# Minibinder design against a DUF488 domain-containing protein

The target was a DUF488 domain-containing protein from Pseudomonadota.

Target sequence: MIATATGVYGNTEDEFFQKLLDEKITLFVDVRQRRGMRGRKYAFVNSNYLQNKLSELGIKYIHEKVLAPIDEIRVVQKKHDLISNQTKQARECLSDEFVSLYKEIILEKFDFQDFINRFNSEKIVFFCVEKNCLACHRSLIVNKLKEEYQQDGYFF

Starting binder: QLARMLMLLEAKQEAKEEREERRARRIAAGGGEDSEEGQEEAQEAELQPEYTRAFLRFLTRRYLQ

Co-folded model of the target and the binder:
């Protein structure tokens, strides 16, 4: 299994889907808690449109909501963003508290070996919206797969 | 240390308030429990006791002995 991660902020629709094709993604794993974006700029990653577009491109889609940060964890990061005077789109890194909570509450409970067995032949992208993968829980997912389950992985 | 624990408890209360506000907005807009949003909210509510226990266990382990 090859595990990658990407975001959407800063991409046009064409850039977003083209990079998935360029990286030869076969399985799109949506790790957002809620899959709707407000406004029209990023509406192309709203659940229905996204799934139809990926199907047209021959890319499989799943929503792994159990890998999403719960509201309490998300609010912790929101508070740190306000203190740092950063927006979700401009965030550079996750707070230490977010990382600790996410690892302990979410990652420790997820059956990664079962996931690897089910998708062993896939090139996977873990998706959330943030521009920088290091500012999003998707980086923690990929890093766990690389470090503890010896899977190849990178960010794009 | 105490300040970090208090921030986490505040975040937990804020998360609860945000969930309540989101549910209220859906209901006010005429959204039913059968909608995708309503179904996602129901799934989240079903898991909430486990997440609350895990969150409190985290606080106890990291800040209370």
């Amino acid at each position: 299994m090859i595990a990658t991660a990407t975001g959407v902020y800063g991409n046009t629709e064409d850039e977003f889907f083209q990079k998935l094709l360029d990286e030869k993604i076969t399985l799109f794993v949506d790790v957002r808690q809620r899959r709707g974006m407000r406004g029209r700029k990023y509406a192309f990653v709203n659940s229905n449109y996204l799934q139809n577009k990926l199907s047209e491109l021959g890319i499989k889609y799943i929503h792994e909501k159990v890998l999403a940060p719960i509201d309490e964890i998300r609010v912790v990061q929101k508070k740190h963003d306000l203190i740092s005077n950063q927006t979700k789109q401009a965030r550079e890194c996750l707070s230490d508290e977010f990382v600790s909570l996410y690892k302990e509450i979410i990652l420790e409970k997820f059956d990664f070996q079962d996931f690897i067995n089910r998708f062993n032949s896939e090139k996977i992208v873990f998706f959330c919206v943030e521009k920088n993968c290091l500012a999003c829980h998707r980086s923690l997912i990929v890093n766990k797969l690389k470090e503890e389950y010896q899977q190849d992985g990178y960010f794009f | 240390q105490l300040a970090r624990m208090l921030m986490l408890l505040e975040a937990k209360q804020e998360a609860k308030e945000e969930r309540e506000e989101r549910r209220a907005r859906r209901i006010a807009a005429g959204g039913g429990e059968d909608s995708e949003e309503g179904q996602e909210e129901a799934q989240e509510a079903e898991l909430q006791p486990e997440y609350t226990r895990a969150f409190l266990r985290f606080l106890t382990r990291r800040y209370l002995q």

All complex structures were computed, and effects on binding were judged from those predictions rather than measured.

## 1. A11L and E40Q

In the binder's first helix, A11 rested against target V75 and V76; in its second, E40 formed a salt bridge with target R35. Changing both brought a large predicted loss, with no reliable placement on the target. Leucine may have been too bulky, but the two effects could not be separated.

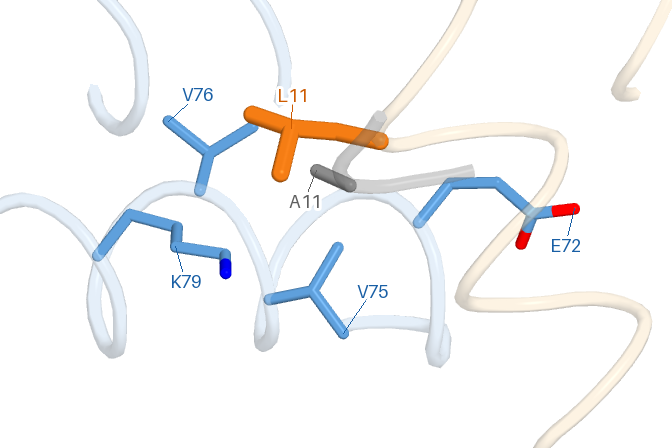
A11L beside target E72, V75, V76 and K79, with the old side chain gray, the new one orange and target residues blue. Dashes in these pictures mark polar contacts in a single prediction; the discussion ignores those that don't recur across predictions.

## 2. E10Q and A11M

Binder E10 paired with target K79, next to A11 on the target's valines. This mutant was predicted to diminish binding sharply and found no convincing pose. Losing the charge pair, crowding the valines, or both could have been responsible.

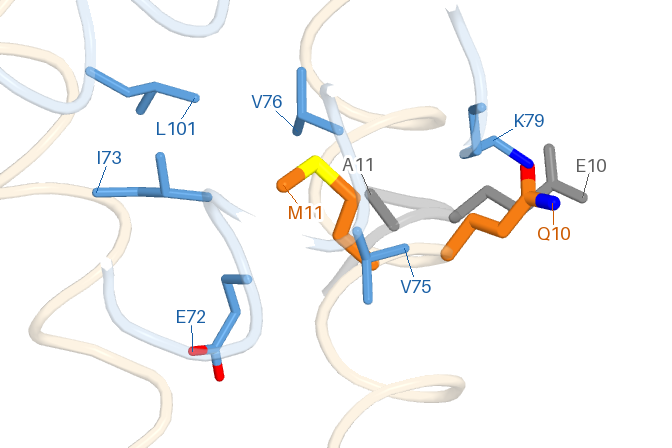
A11M and E10Q overlaid on the earlier pose, near target V75, V76 and K79.

## 3. E40H

Histidine replaced binder E40, the partner of target R35. The result was a predicted gain, and E40H joined the running best. H40 lay against target Q33 and K65 and hydrogen-bonded to R34 and K65. Binder E37 picked up a salt bridge with target R34, while binder E44 lost its own. A largely neutral, polar residue may have suited this spot among the binder's glutamates.

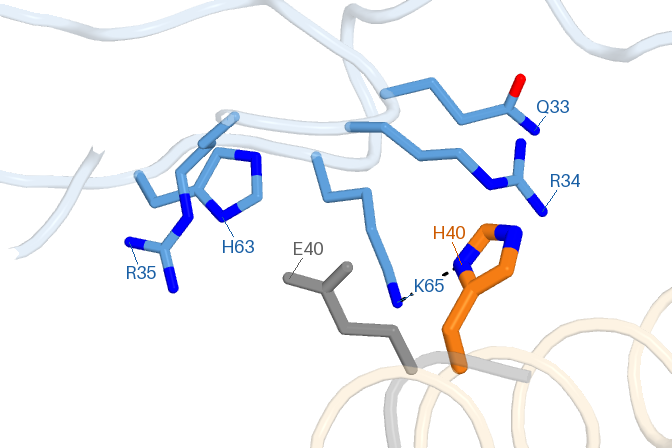
E40H with target Q33, R34, R35 and K65.

## 4. E10R and R19W

This mutant reversed the charge of binder E10, opposite target K79, and put tryptophan at R19, which bridged target D71 and E72. Predicted binding fell steeply, and the model could not place the binder with confidence. Either change plausibly spoiled a charge match.

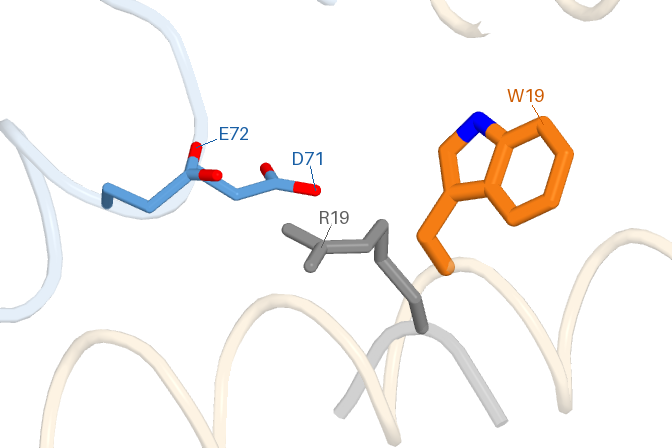
R19W near target D71 and E72.

## 5. R19K and Q48Y

Binder R19 paired with target D71 and E72, while Q48, on the second helix, hydrogen-bonded to E72. Replacing them gave a large predicted loss. K19 kept the salt bridge to E72 but not D71, Y48 only grazed E72, and binder E18 lost its bridge to target R74. Arginine's broad charged tip probably spanned the acids better than lysine, though Q48Y may have contributed.

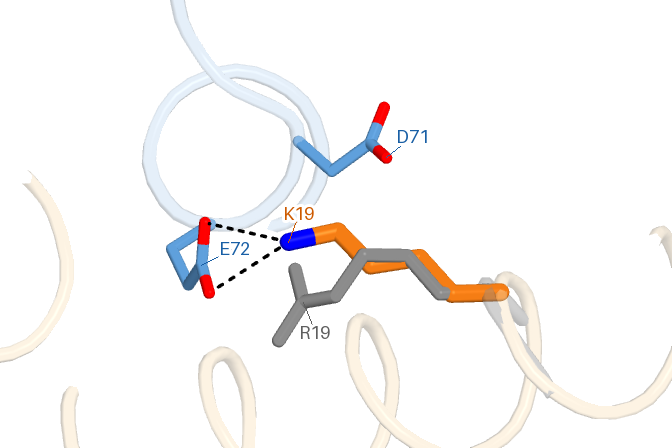
R19K near target D71 and E72.

## 6. R19H and Q48K

The same binder residues, facing target D71 and E72, became histidine and lysine. A severe predicted loss followed, without a dependable pose. Histidine likely lacked arginine's reach and charge, and lysine at 48 did not rescue the mutant.

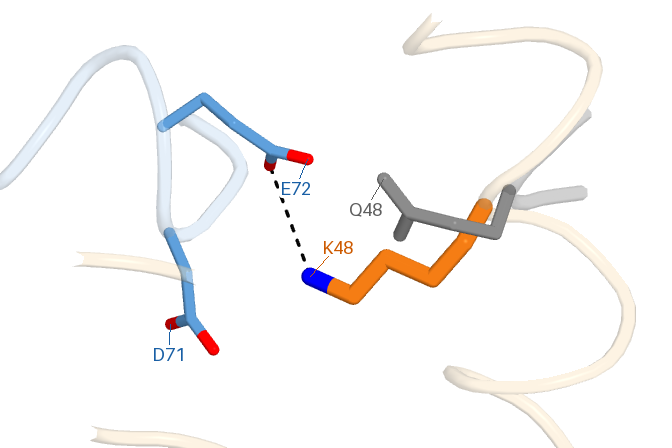
Q48K near target D71 and E72.

## 7. L8H

Binder L8, early in the first helix, lay against target V76 and E97. Histidine here was predicted to diminish binding greatly, leaving the binder's position uncertain. A polar ring was probably a poor substitute for leucine against the valine.

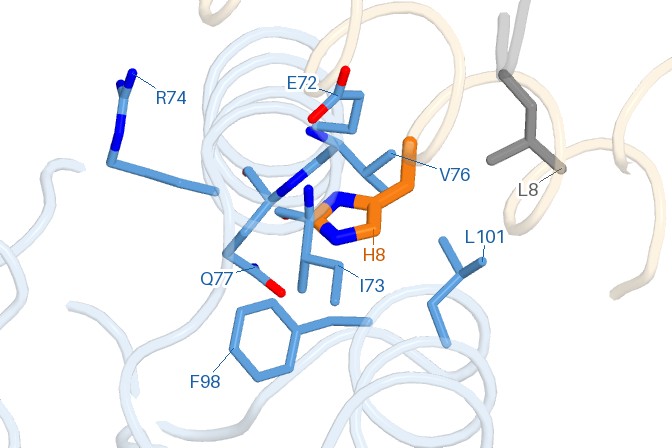
L8H overlaid on the earlier pose, among target residues including V76, F98 and L101.

## 8. H40Q

Glutamine replaced binder H40, which contacted target Q33, R34 and K65. Predicted binding was essentially unchanged, and the running best kept histidine. Q40 merely brushed K65, and binder E37 lost its bridge to target R34. The earlier gain may therefore have owed more to removing glutamate than to histidine's particular contacts.

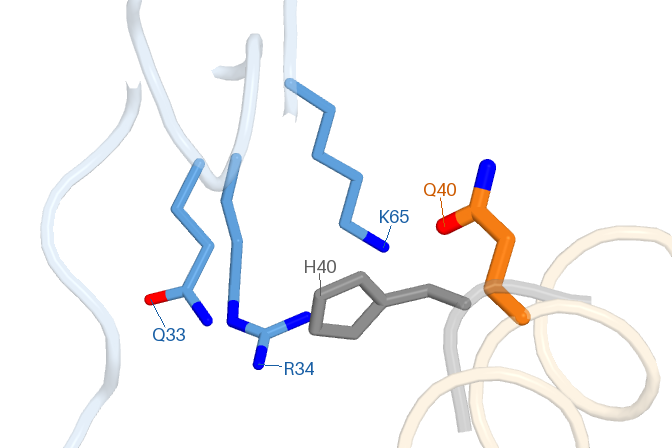
H40Q with target Q33, R34 and K65.

## 9. A11L

Binder A11, against target V75 and V76, became leucine, this time alone. The predicted loss was large. L11 touched both valines and K79, but binder M7 and E10 lost contact with target K79, and binder L8 with target E97. The extra bulk seemed to push its neighbors away, which could also explain the first two mutants.

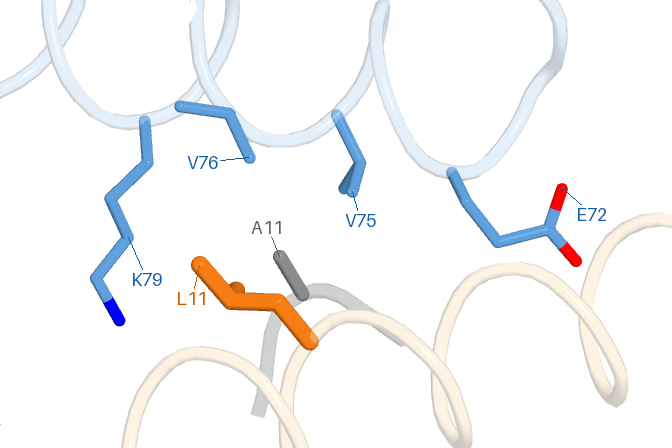
A11L with target E72, V75, V76 and K79.

## 10. R62P

Near the end of the binder's second helix, R62 only skimmed target S100. Proline there caused a major predicted loss, and no trustworthy pose emerged. So slight a contact hardly explained this; more likely, proline disrupted the helix by removing a backbone hydrogen-bond donor.

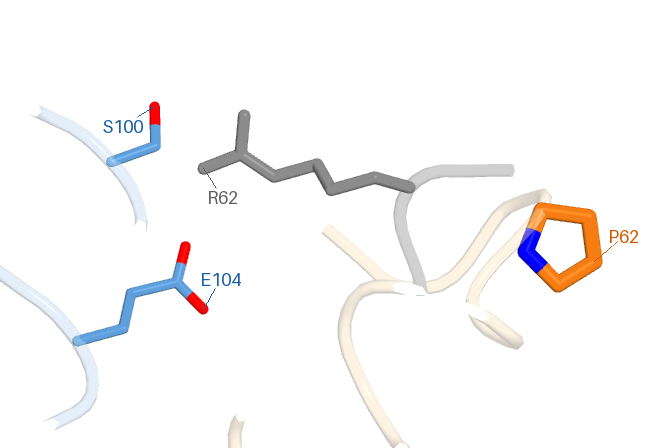
R62P overlaid on the earlier pose, near target S100 and E104.

## 11. A15Y

Binder A15, one helical turn beyond A11, sat against target D71 and E72. Tyrosine was predicted to diminish binding drastically, with no well-defined complex. There was probably too little room for a ring.

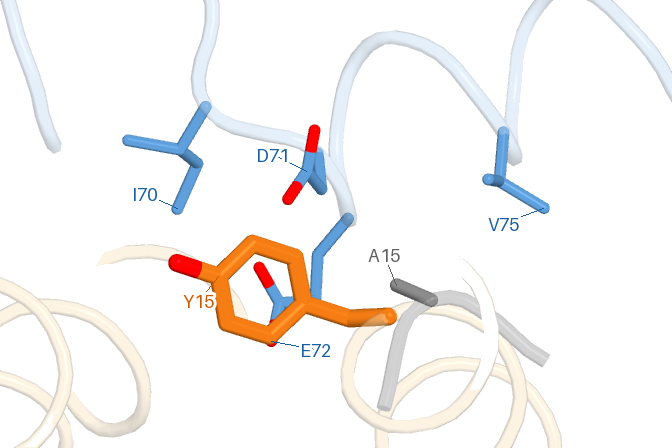
A15Y overlaid on the earlier pose, near target I70, D71, E72 and V75.

## 12. R22H and Y51F

Binder R22 bridged to target D71 while lying close to the like-charged R34 and R74. Binder Y51 covered target I70 and I105. The pair of changes gave a predicted loss. H22 lost the D71 bridge and scarcely reached R34, while F51 kept only I70. Either missing contact might have outweighed any relief from repulsion.

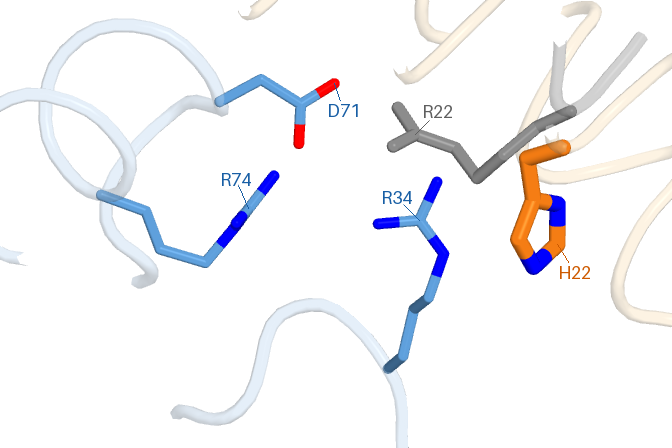
R22H with target R34, D71 and R74.

## 13. E18M and F58Y

Binder E18 formed salt bridges with target R74 and K78, and binder F58 rested on target S100, L101 and E104. Together the changes were predicted to boost binding, and both entered the running best. M18 traded its salt bridges for nonpolar contact with target V75. Y58 kept the ring's contacts and added a hydrogen bond to target E97, which binder Y63 now also engaged. Either change could have driven the gain, which came despite binder E10 losing its bridge to target K79.

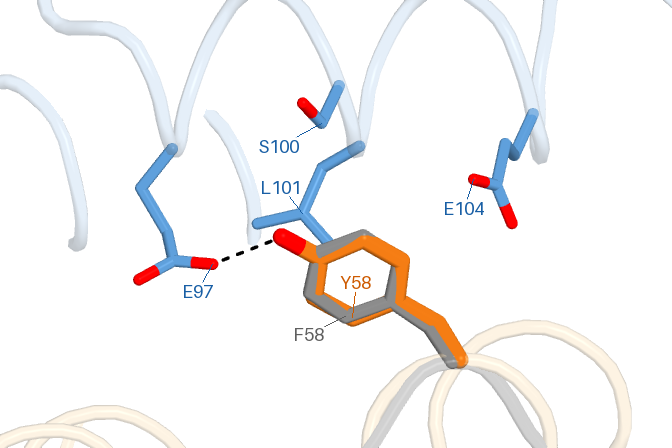
F58Y with target E97, S100, L101 and E104.

## 14. L8H and K12Y

Binder L8 touched target V76 and E97, and binder K12 formed a salt bridge with target E72. This mutant showed a predicted loss. H8 kept E97 but left V76, Y12 leaned on E72 without a charge pair, and binder Y58 and Y63 lost their hydrogen bonds to target E97. Given its earlier result alone, L8H was the likelier cause.

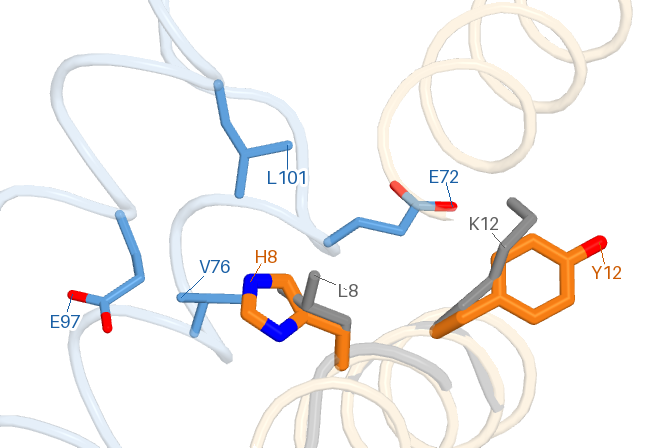
L8H and K12Y with target E72, V76, E97 and L101.

## 15. R22E and Y58F

These changes reversed the charge of binder R22, between target R34 and D71, and removed the hydroxyl of binder Y58, bonded to target E97. A large predicted loss resulted. E22 paired with R34 but put a like charge beside D71. F58 kept its other packing, yet both it and binder Y63 lost E97. The D71 bridge, the E97 bonds, or both appeared to matter.

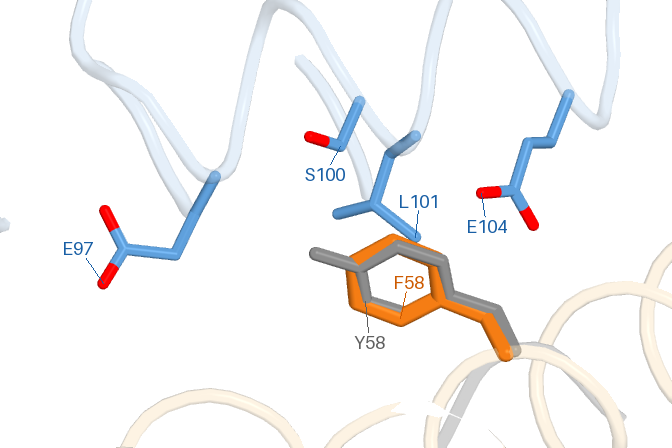
Y58F with target E97, S100, L101 and E104.

## 16. K12R and L47W

Binder K12 paired with target E72, whereas L47, in the second helix, had no lasting target contact. The prediction hardly moved, and neither change was kept. R12 touched E72 without a salt bridge, and W47 reached target V66. Binder E14 gained a bridge to target K78 as binder E44 lost one to K65, so the effects may have canceled.

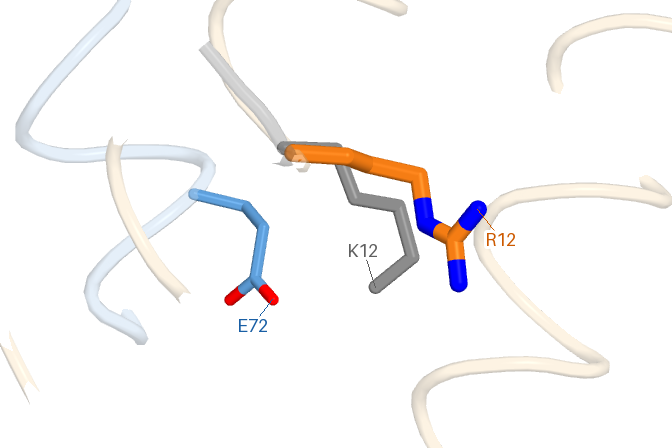
K12R beside target E72.

## 17. K12Y and L56F

Tyrosine replaced binder K12, the partner of target E72, and phenylalanine replaced L56, which made no consistent target contact. This yielded a predicted gain, and the running best took both changes. Y12 barely met E72, and F56 stayed off the target. Binder E14 gained a salt bridge with target K78, while binder H40 stopped packing against target K65. The contacts did not clearly explain the gain.

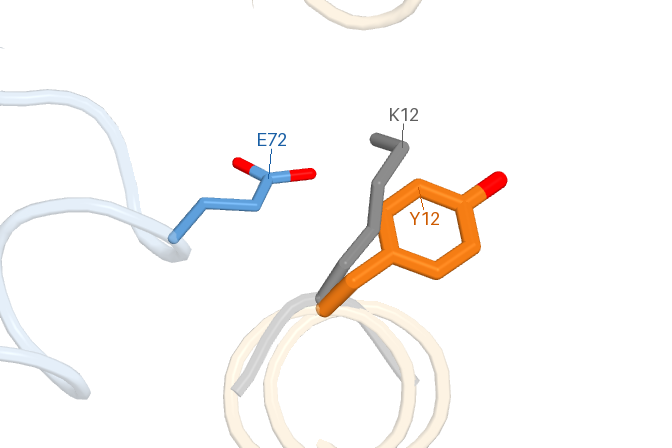
K12Y beside target E72.

## 18. A15K and E44D

Binder A15 sat against target D71 and E72, and binder E44 bridged target R34 and K65. The mutant was predicted to diminish binding heavily and had no credible pose. Despite its complementary charge, lysine may have been too large, like tyrosine before it; the shorter aspartate may also have fallen short of its partners.

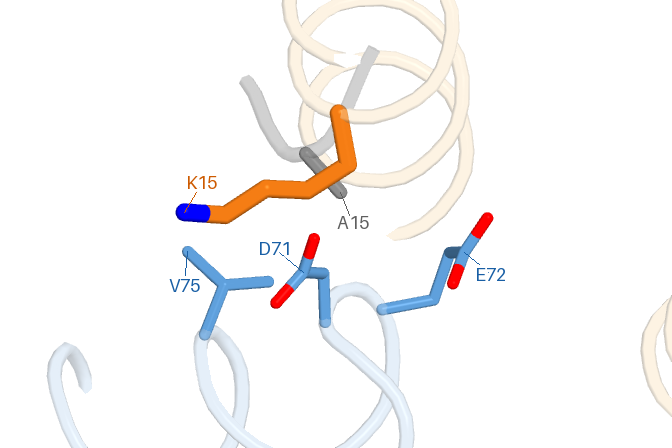
A15K near target D71, E72 and V75.

## 19. M5F and A54S

Binder M5 had no regular target contact, and binder A54 touched target I105. The changes were neutral in prediction and were not retained. F5 remained off the target, while S54 kept I105 and added a hydrogen bond to target K109. That bond may have merely replaced bonds to water.

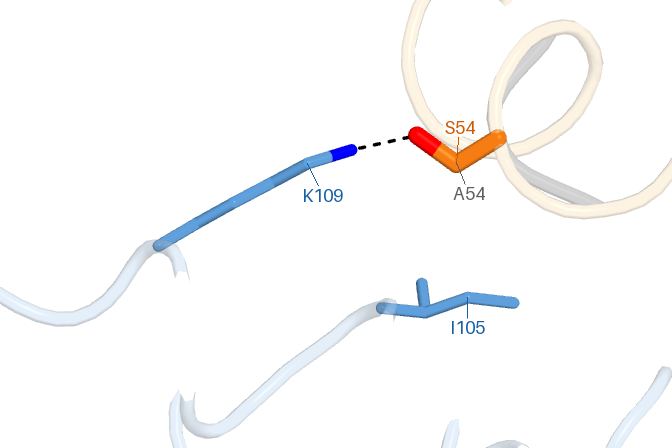
A54S with target I105 and K109.

## What the predictions favored

The best design overall was mutant 17, carrying K12Y, E18M, E40H, L56F and F58Y. It showed a large predicted gain over the start, with a confidently modeled interface.

Final binder: QLARMLMLLEAYQEAKEMREERRARRIAAGGGEDSEEGQHEAQEAELQPEYTRAFFRYLTRRYLQ

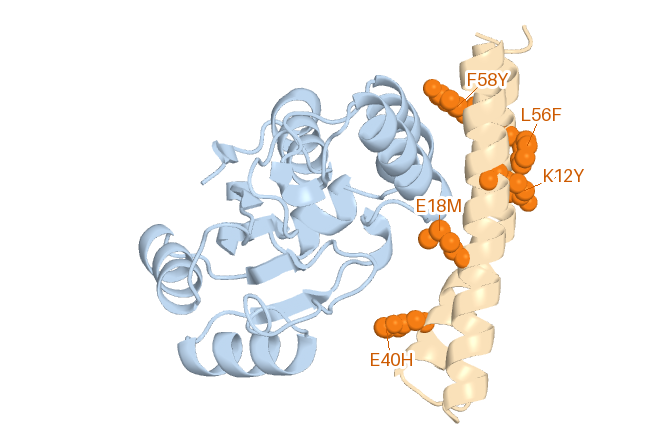
The final complex, with the target pale blue, the binder pale orange and side chains that differ from the start as orange spheres.

On the binder's first helix, the predictions favored alanine at 11 and 15, close against target V75, V76, D71 and E72, and leucine at 8 against V76. The best design also placed methionine at 18 on target V75. Arginines at 19 and 22 met the target's D71/E72 patch, supported by Q48, while binder E14 paired with target K78 and K79.

On the second helix, binder Y51, A54, F55 and Y58 covered the target's nonpolar I70, L101 and I105, with Y58 and Y63 hydrogen-bonding to target E97. Binder E36, E37 and E44 matched the target's basic R34, R35 and K65, although position 40 did better with histidine or glutamine.

The predictions argued against bulk at binder positions 11 and 15, histidine at 8 and proline at 62. Replacing R19 or R22 also always accompanied a predicted loss, though neither was changed alone.